Swapping residues in a minibinder against a DUF306 protein

The target is a DUF306 domain-containing protein from Alteromonadaceae.

Target sequence: MNKQLLIGLTLTLGLAGCASKQSEPSMDLADSRWYMTGDFYNIADIKLPAFTLEENENGFKISGTTGCNNFFGQAEWDGKQLNVTQPIGMTRMLCDDMANKIEMEFVQALEKPLVSDGENLRLNNGAMFKRVPKS

Starting minibinder sequence: MKEKVIEKRRYKDWLLVAVVVPDNGRRRVDVHPYDKPDGPPVLQFIIPAGKTIEEAFEAAKKMLD

A model of the two together, with the target as the first chain:
């Protein structure tokens, strides 16, 4: 049963994503928030990459922080891999050397898919993202 | 010879600058306020392997009002 909530005029398919209606892989990642675990860089008191996924007609809008800048892009999810499919946009703030290093490594690693182990997402460089529990 | 500018485009009050880093071939599009072309960019669009500079220009335009 497909009860359309489409706004025929202003198409915002990603915003209208009632993922529960499809009960497919999109339900697992819709409106999910993810944070990099601290053990990869073994640094206390530093901002680490984090992102949110928001379902849209082409997969997911990915947006968040690189640990230095805000970033945004488009990704696809195939049930196992999350792959950024468009150029990533981000701000250009001045940060310290370690934050710049973390950002560079994160952005470079996003050129390859993140791989799910069924619970977490892992970058090609080995860094792990955990989901923020739903409240 | 650090970064090479490939192309510049105006979009509204923005200047979009396609850049390649010769050392590793990585590419991006930087976004500057048009009236401050020599200042730091306010946004950048990183171009992964397999994508084009044109796609990054389009991504930038989509983000800009």
């Amino acid at each position: 049963m497909n009860k359309q909530l489409l706004i025929g005029l202003t198409l915002t398919l990603g915003l209208a994503g009632c993922a529960s209606k499809q009960s497919e892989p999109s339900m697992d990642l819709a409106d999910s928030r993810w944070y990099m675990t601290g053990d990869f860089y073994n640094i206390a008191d530093i901002k680490l990459p984090a992102f949110t996924l928001e379902e849209n007609e082409n997969g997911f809008k990915i947006s968040g922080t690189t640990g230095c800048n805000n970033f945004f892009g488009q990704a696809e999810w195939d049930g196992k891999q999350l792959n950024v499919t468009q150029p990533i946009g981000m701000t250009r703030m001045l940060c310290d050397d370690m934050a710049n290093k973390i950002e560079m490594e994160f952005v470079q690693a996003l050129e390859k898919p993140l791989v799910s182990d069924g619970e977490n997402l892992r970058l090609n460089n080995g860094a792990m993202f955990k989901r923020v529990p739903k409240s | 010879m650090k970064e090479k500018v490939i192309e510049k485009r105006r979009y509204k009050d923005w200047l979009l600058v396609a850049v390649v880093v010769p050392d590793n071939g990585r590419r991006r599009v930087d976004v500057h306020p048009y009236d401050k072309p020599d200042g730091p960019p306010v946004l950048q669009f990183i171009i992964p392997a397999g994508k084009t500079i044109e796609e990054a220009f389009e991504a930038a335009k989509k983000m800009l009002d």

All structures and binding changes here are computed predictions, unconfirmed by measurement.

1. How does the binder swap R28→Y change affinity for the target? Result: it probably lowers it, according to the prediction. R28, on the binder's third strand, sits near the like charge of target R92. Tyrosine removes that potential repulsion, yet the variant has no reliable bound structure, so contacts cannot explain the loss. The starting design remains the current lead.

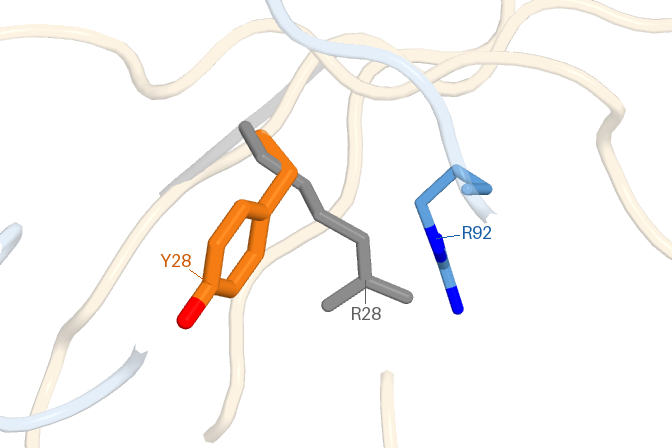
R28→Y overlaid on the earlier pose near target R92, with the old side chain gray, the new one orange and target residues blue. The close-ups each come from a single predicted structure, whose polar contacts are dashed; the discussion ignores those that don't recur across predictions.

2. Would dropping the variant with Q44→I and F45→E mean missing a better binder? Result: no, drop it; predicted binding declines. On the current lead's fourth strand, Q44 forms a backbone hydrogen bond with target M90 and rests against target M90 and R92, while F45 meets target F72 and G89. The variant cannot be placed with confidence. A charge on that nonpolar patch is a plausible cause, though neither swap is tested alone.

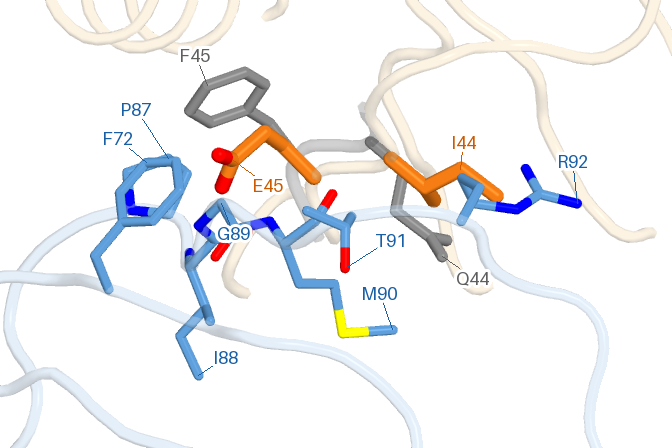
Q44→I and F45→E overlaid on the earlier pose, with target F72 and P87 through R92.

3. Does pairing P41→L with F45→Y improve binding, or is it a liability? Result: it is a predicted liability and is left behind. The binder's loop residue P41 lies against target R92, and its F45 against target F72 and G89. Leucine may loosen the loop, or tyrosine's hydroxyl may be costly to bury, but no dependable complex emerges to distinguish these ideas.

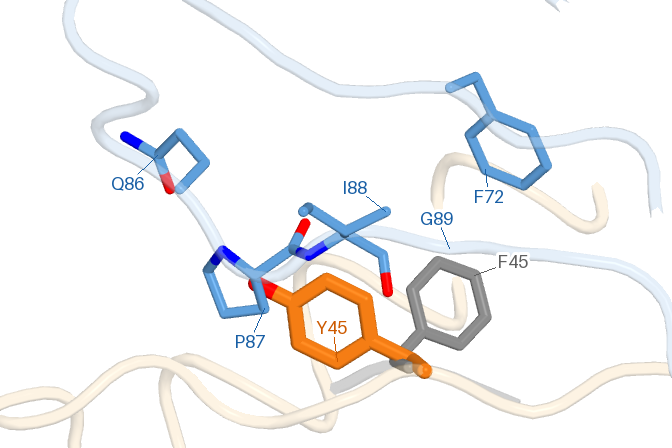
F45→Y overlaid on the earlier pose, with target F72 and Q86 through G89.

4. How does A49→P change affinity for the target? Result: it is predicted to raise it, and this variant becomes the current lead. Alanine in this binder loop has no consistent contact, whereas proline rests against target E111. Proline also restricts the backbone, so it may hold the loop in a shape suited to binding.

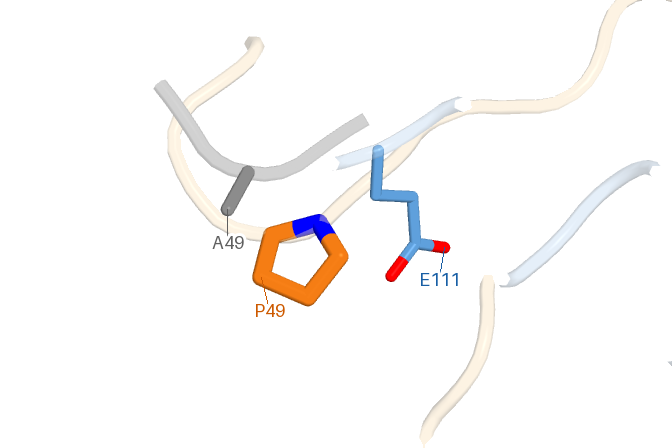
A49→P beside target E111.

5. Suppose the variant with R28→Q and I46→E leaves the panel. Is a better binder lost? Result: no, drop it; predicted binding falls sharply. In the current lead, R28 is near target R92, while I46 pairs backbones with target I88 and touches target I88 and V107. The variant's placement is uncertain. Glutamate probably suits those hydrophobic neighbors poorly, although the swap at 28 may also contribute.

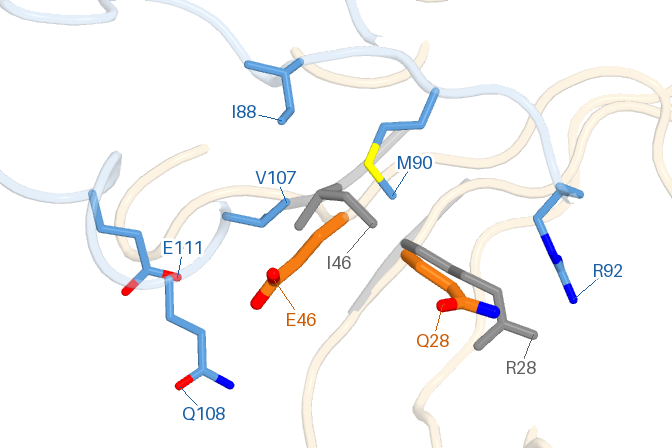
I46→E and R28→Q overlaid on the earlier pose, with target residues including I88, R92 and V107.

6. Do P41→R and F45→D together improve binding, or are they a liability? Result: they are a large predicted liability and are discarded. Arginine brings positive charge to where the binder's proline meets target R92, and aspartate replaces the ring lying against target F72 and G89. Either could hurt, and there is no trustworthy bound model to inspect.

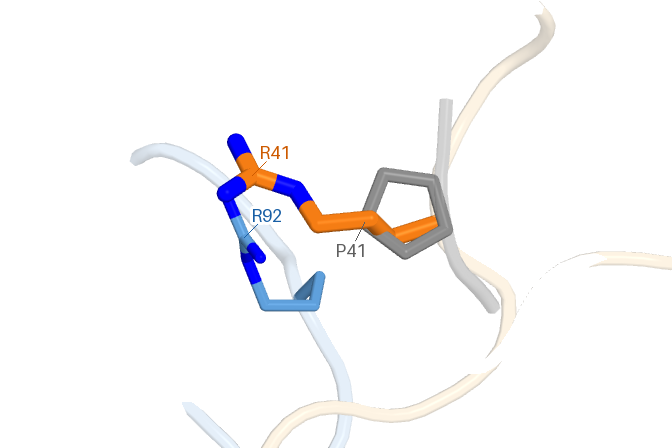
P41→R overlaid on the earlier pose near target R92.

7. What does Q44→E do to affinity? Result: it is expected to lower it, so Q44 stays. Glutamate keeps the backbone bond to target M90 and the packing against target M90 and R92, and adds a salt bridge to the latter. Binder F45 also gains contact with target I88. These contacts do not explain the decline, a reminder that an extra salt bridge need not help.

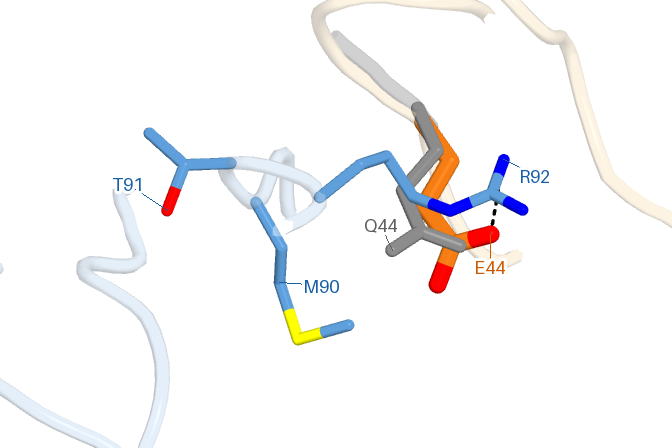
Q44→E with target M90, T91 and R92.

8. Would dropping F45→W mean missing a better binder? Result: yes, keep it; predicted binding is far better, making this the current lead. Phenylalanine touches target F72 and G89. Tryptophan keeps both and also reaches target P87 and I88. Its larger ring system probably covers this mostly nonpolar surface more completely, shielding it from water.

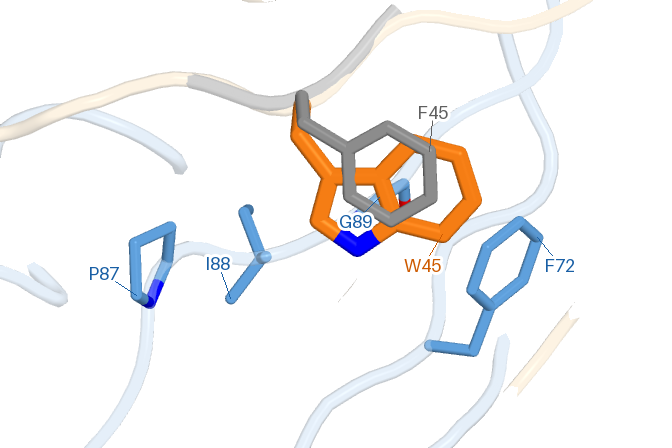
F45→W with target F72, P87, I88 and G89.

9. Does combining W45→F with I46→Y help binding, or is it a liability? Result: it is a severe liability in the prediction, and the current lead stands. The first swap gives up the tryptophan that spans target F72 and P87 through G89. The second puts a bulky ring where isoleucine fits against target M90 and V107. No convincing complex forms in the model, and the reversal alone could account for much of the loss.

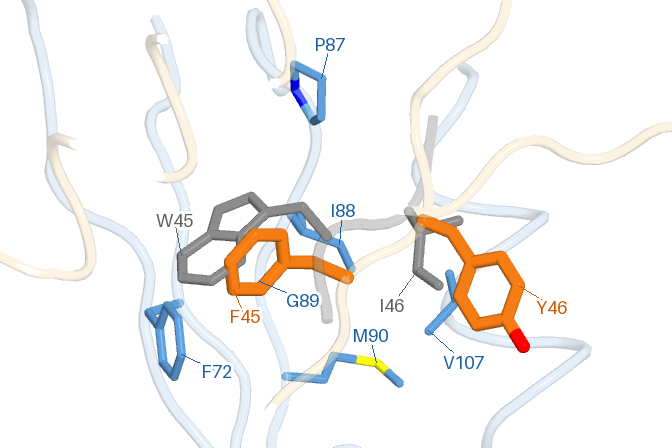
W45→F and I46→Y overlaid on the earlier pose, with target F72, P87 through M90, and V107.

10. How do L43→E and K62→Y together change affinity? Result: they are predicted to lower it greatly, and neither is kept. L43, on the binder's fourth strand, leans on target T91, while K62 in the binder's helix has no regular partner. The variant's binding geometry is unresolved. Charging an interface leucine is the likelier cause, but the pair does not isolate it.

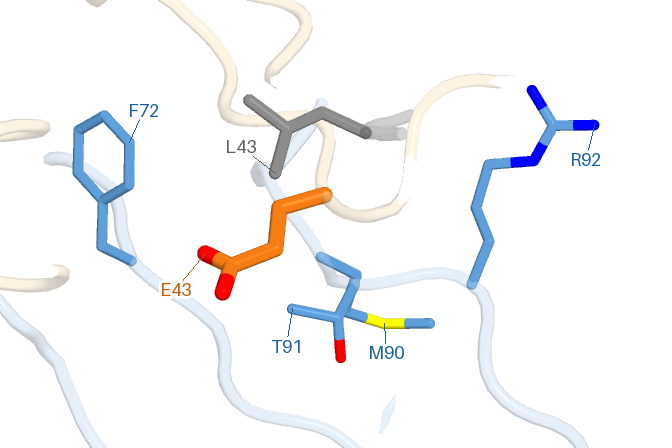
L43→E with target F72, M90, T91 and R92.

11. If the variant with P41→A and M63→W is dropped, is a better binder missed? Result: yes, keep it; it is predicted to bind better and becomes the current lead. Alanine only grazes target R92, which proline rests against. In the binder's helix, tryptophan takes over methionine's contact with target F72. Aromatic packing may help there, but the gain belongs to the pair.

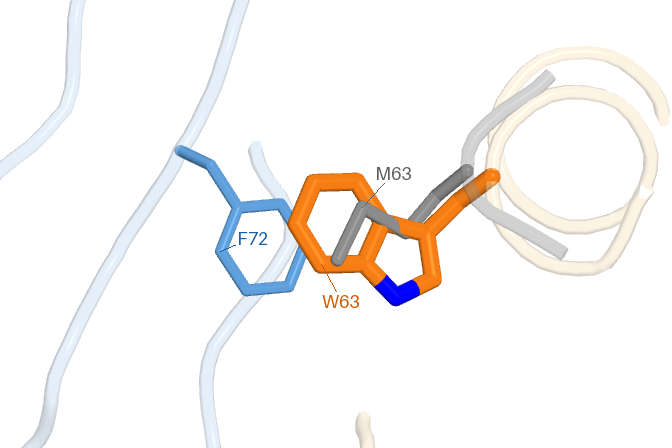
M63→W beside target F72.

12. Do D30→Q and P49→N improve binding, or are they a liability? Result: they are a predicted liability, so both are set aside. D30, on the binder's third strand, forms a salt bridge with target R92, which neutral glutamine hardly reaches. Proline and asparagine at 49 both just brush target E111. Elsewhere, binder A41 settles against target R92, and binder Q44 loses a hydrogen bond to the backbone of target T91. The lost charge pair or a looser loop could be responsible.

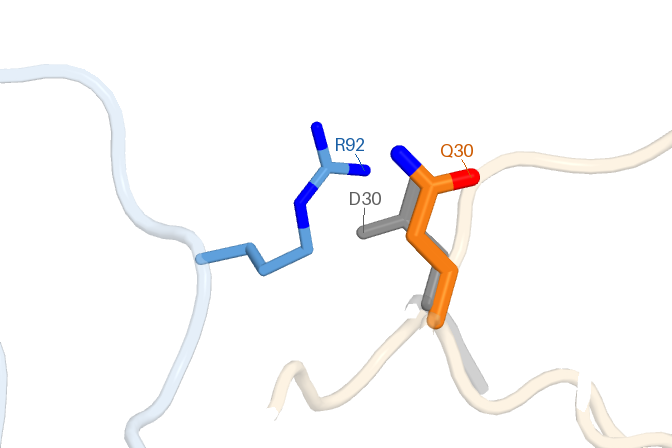
D30→Q beside target R92.

13. How does L43→N change affinity for the target? Result: computed affinity drops steeply, so L43 stays. Leucine touches target F72 and T91 here, whereas asparagine keeps only the former. Because this swap comes alone, it suggests that the position needs a nonpolar side chain, which also fits the earlier variant carrying glutamate there.

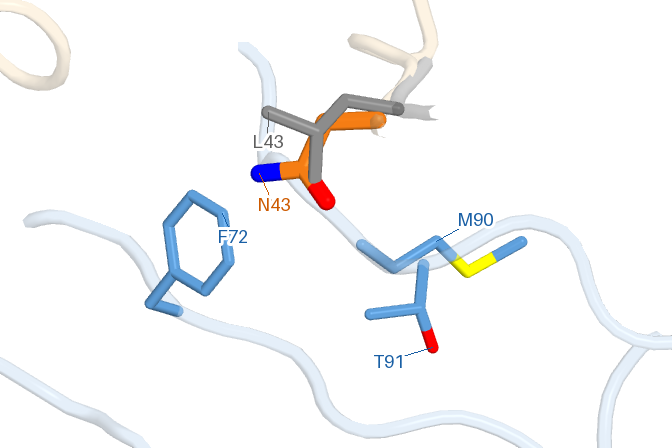
L43→N with target F72, M90 and T91.

14. Would leaving out the variant with K4→E and K51→L mean missing a better binder? Result: yes, keep it; predicted binding improves, and it is now the current lead. The binder's loop residue 51 trades a hydrogen bond to the backbone of target T85 for packing along target T85, Q86 and P87. Binder A41 gains contact with target R92, while binder Q44 loses its bond to target T91, and binder I46 and P48 lose packing against target I88 and P87, respectively. Position 4, on the first strand, has no lasting contact either way, so leucine is the likelier contributor, though untested alone.

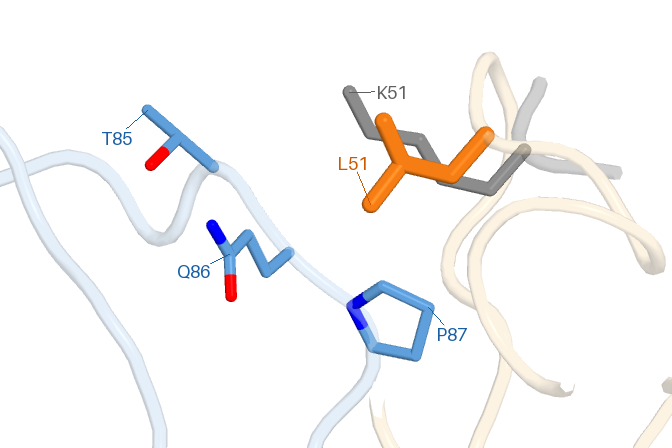
K51→L with target T85, Q86 and P87.

15. Does I46→V with W63→F improve binding, or is it a liability? Result: neither; the pair is about neutral in the prediction, and the current lead stays. Valine keeps the backbone bond to target I88 and the contact with target V107, and adds one with target M90. Phenylalanine, like tryptophan, meets target F72. Both smaller side chains seem to preserve the necessary hydrophobic character.

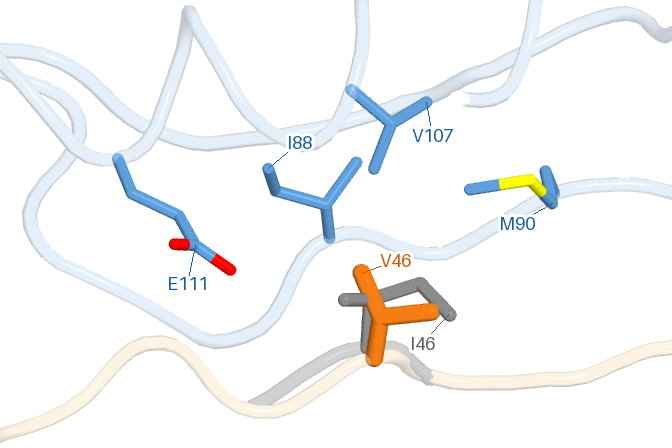
I46→V with target I88, M90, V107 and E111.

16. What does W63→Y do to affinity? Result: it is predicted to leave it about unchanged, and W63 is retained. Either ring lies against target F72. Together with the previous variant, this suggests that the helix position accepts several aromatic side chains.

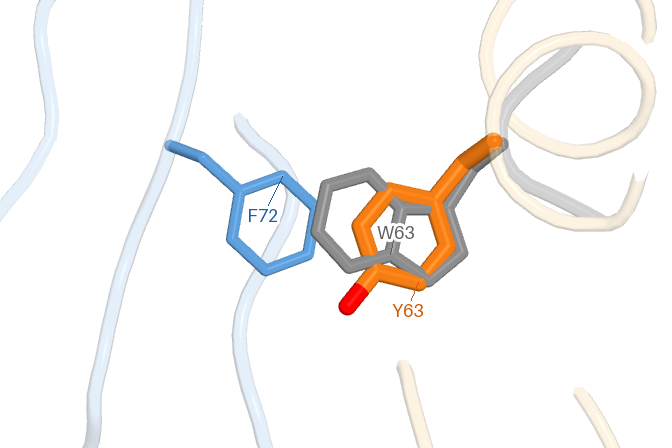
W63→Y beside target F72.

17. Suppose the variant with L43→E and I46→M is cut from the panel. Is a better binder lost? Result: no, drop it; predicted binding is far weaker. In the current lead, L43 touches target T91, while I46 bonds to the backbone of target I88 and touches target V107. The variant finds no reliable position on the target. Another polar residue at 43 fits the earlier losses, leaving methionine's own effect unknown.

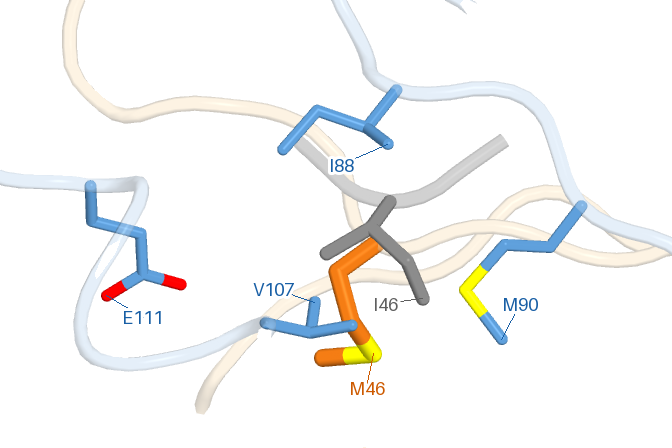
I46→M overlaid on the earlier pose, with target I88, M90, V107 and E111.

18. Do Q44→L and A56→V improve binding, or are they a liability? Result: they are a major predicted liability and are not carried forward. Leucine preserves glutamine's contacts with target M90 and R92, and valine in the helix still meets target P87. Around them, binder P48 and A59 gain contact with target P87, while binder A41, P48 and L51 lose target R92, E111 and T85, respectively. Valine's extra bulk may shift how the binder sits, but the two swaps cannot be separated.

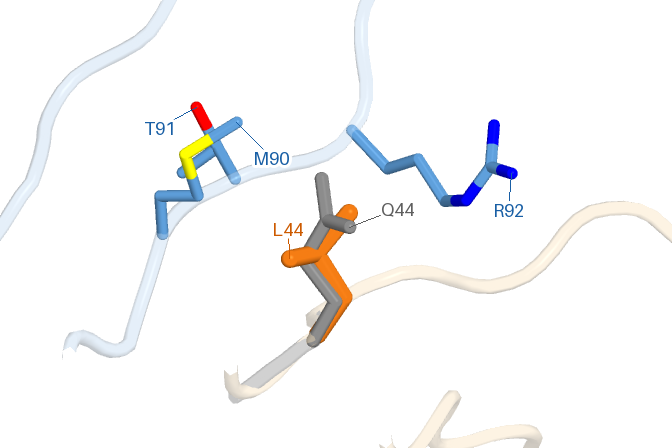
Q44→L with target M90, T91 and R92.

19. How does Q44→M change affinity for the target? Result: it is expected to leave it about the same, so Q44 remains. Methionine keeps the backbone bond to target M90 and the packing against target M90 and R92, although binder A41 loses touch with target R92. Glutamine's amide therefore appears dispensable.

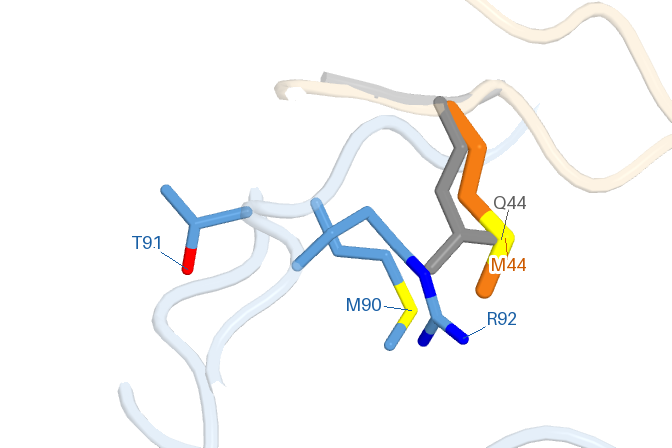
Q44→M with target M90, T91 and R92.

The best design overall is variant 14, which carries K4→E, P41→A, F45→W, A49→P, K51→L and M63→W. Its interface is modelled with confidence, and it is predicted to bind far better than the start.

Final sequence: MKEEVIEKRRYKDWLLVAVVVPDNGRRRVDVHPYDKPDGPAVLQWIIPPGLTIEEAFEAAKKWLD

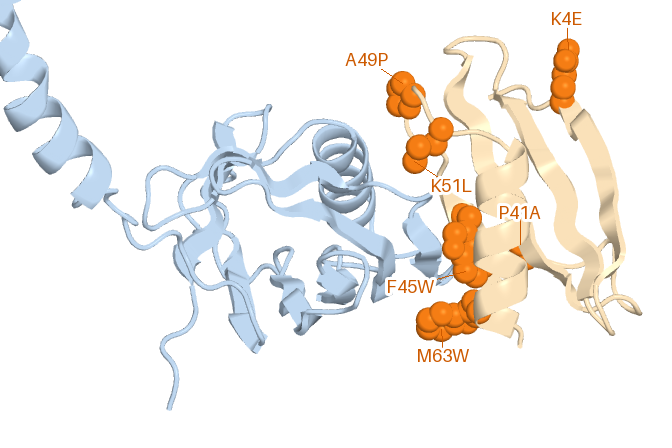
The final complex, with the target pale blue, the binder pale orange and side chains that differ from the start as orange spheres.

The predictions favor a binder whose fourth strand pairs with the target's backbone, position 44 with target M90 and position 46 with target I88, and carries hydrophobic side chains at 43, 45 and 46. Tryptophan at 45 gives the clearest gain, covering target F72 and P87 through G89. Leucine suits 43, isoleucine or apparently valine suits 46, and glutamine or methionine suits 44.

Around that strand, the favored designs have proline at 49 beside target E111 and, on the evidence of paired swaps, leucine at 51 along target T85 through P87 and an aromatic ring at 63 against target F72. They retain a small alanine at 56 and the salt bridge from D30 to target R92. Another salt bridge, from binder R26 to target E111, persists but is never tested.

The predictions argue most clearly against polar residues at 43. Variants with acidic residues anywhere from 43 to 46 all fare worse, even when a new salt bridge forms, and neither variant that removes binder R28 benefits from easing its apparent charge conflict with target R92.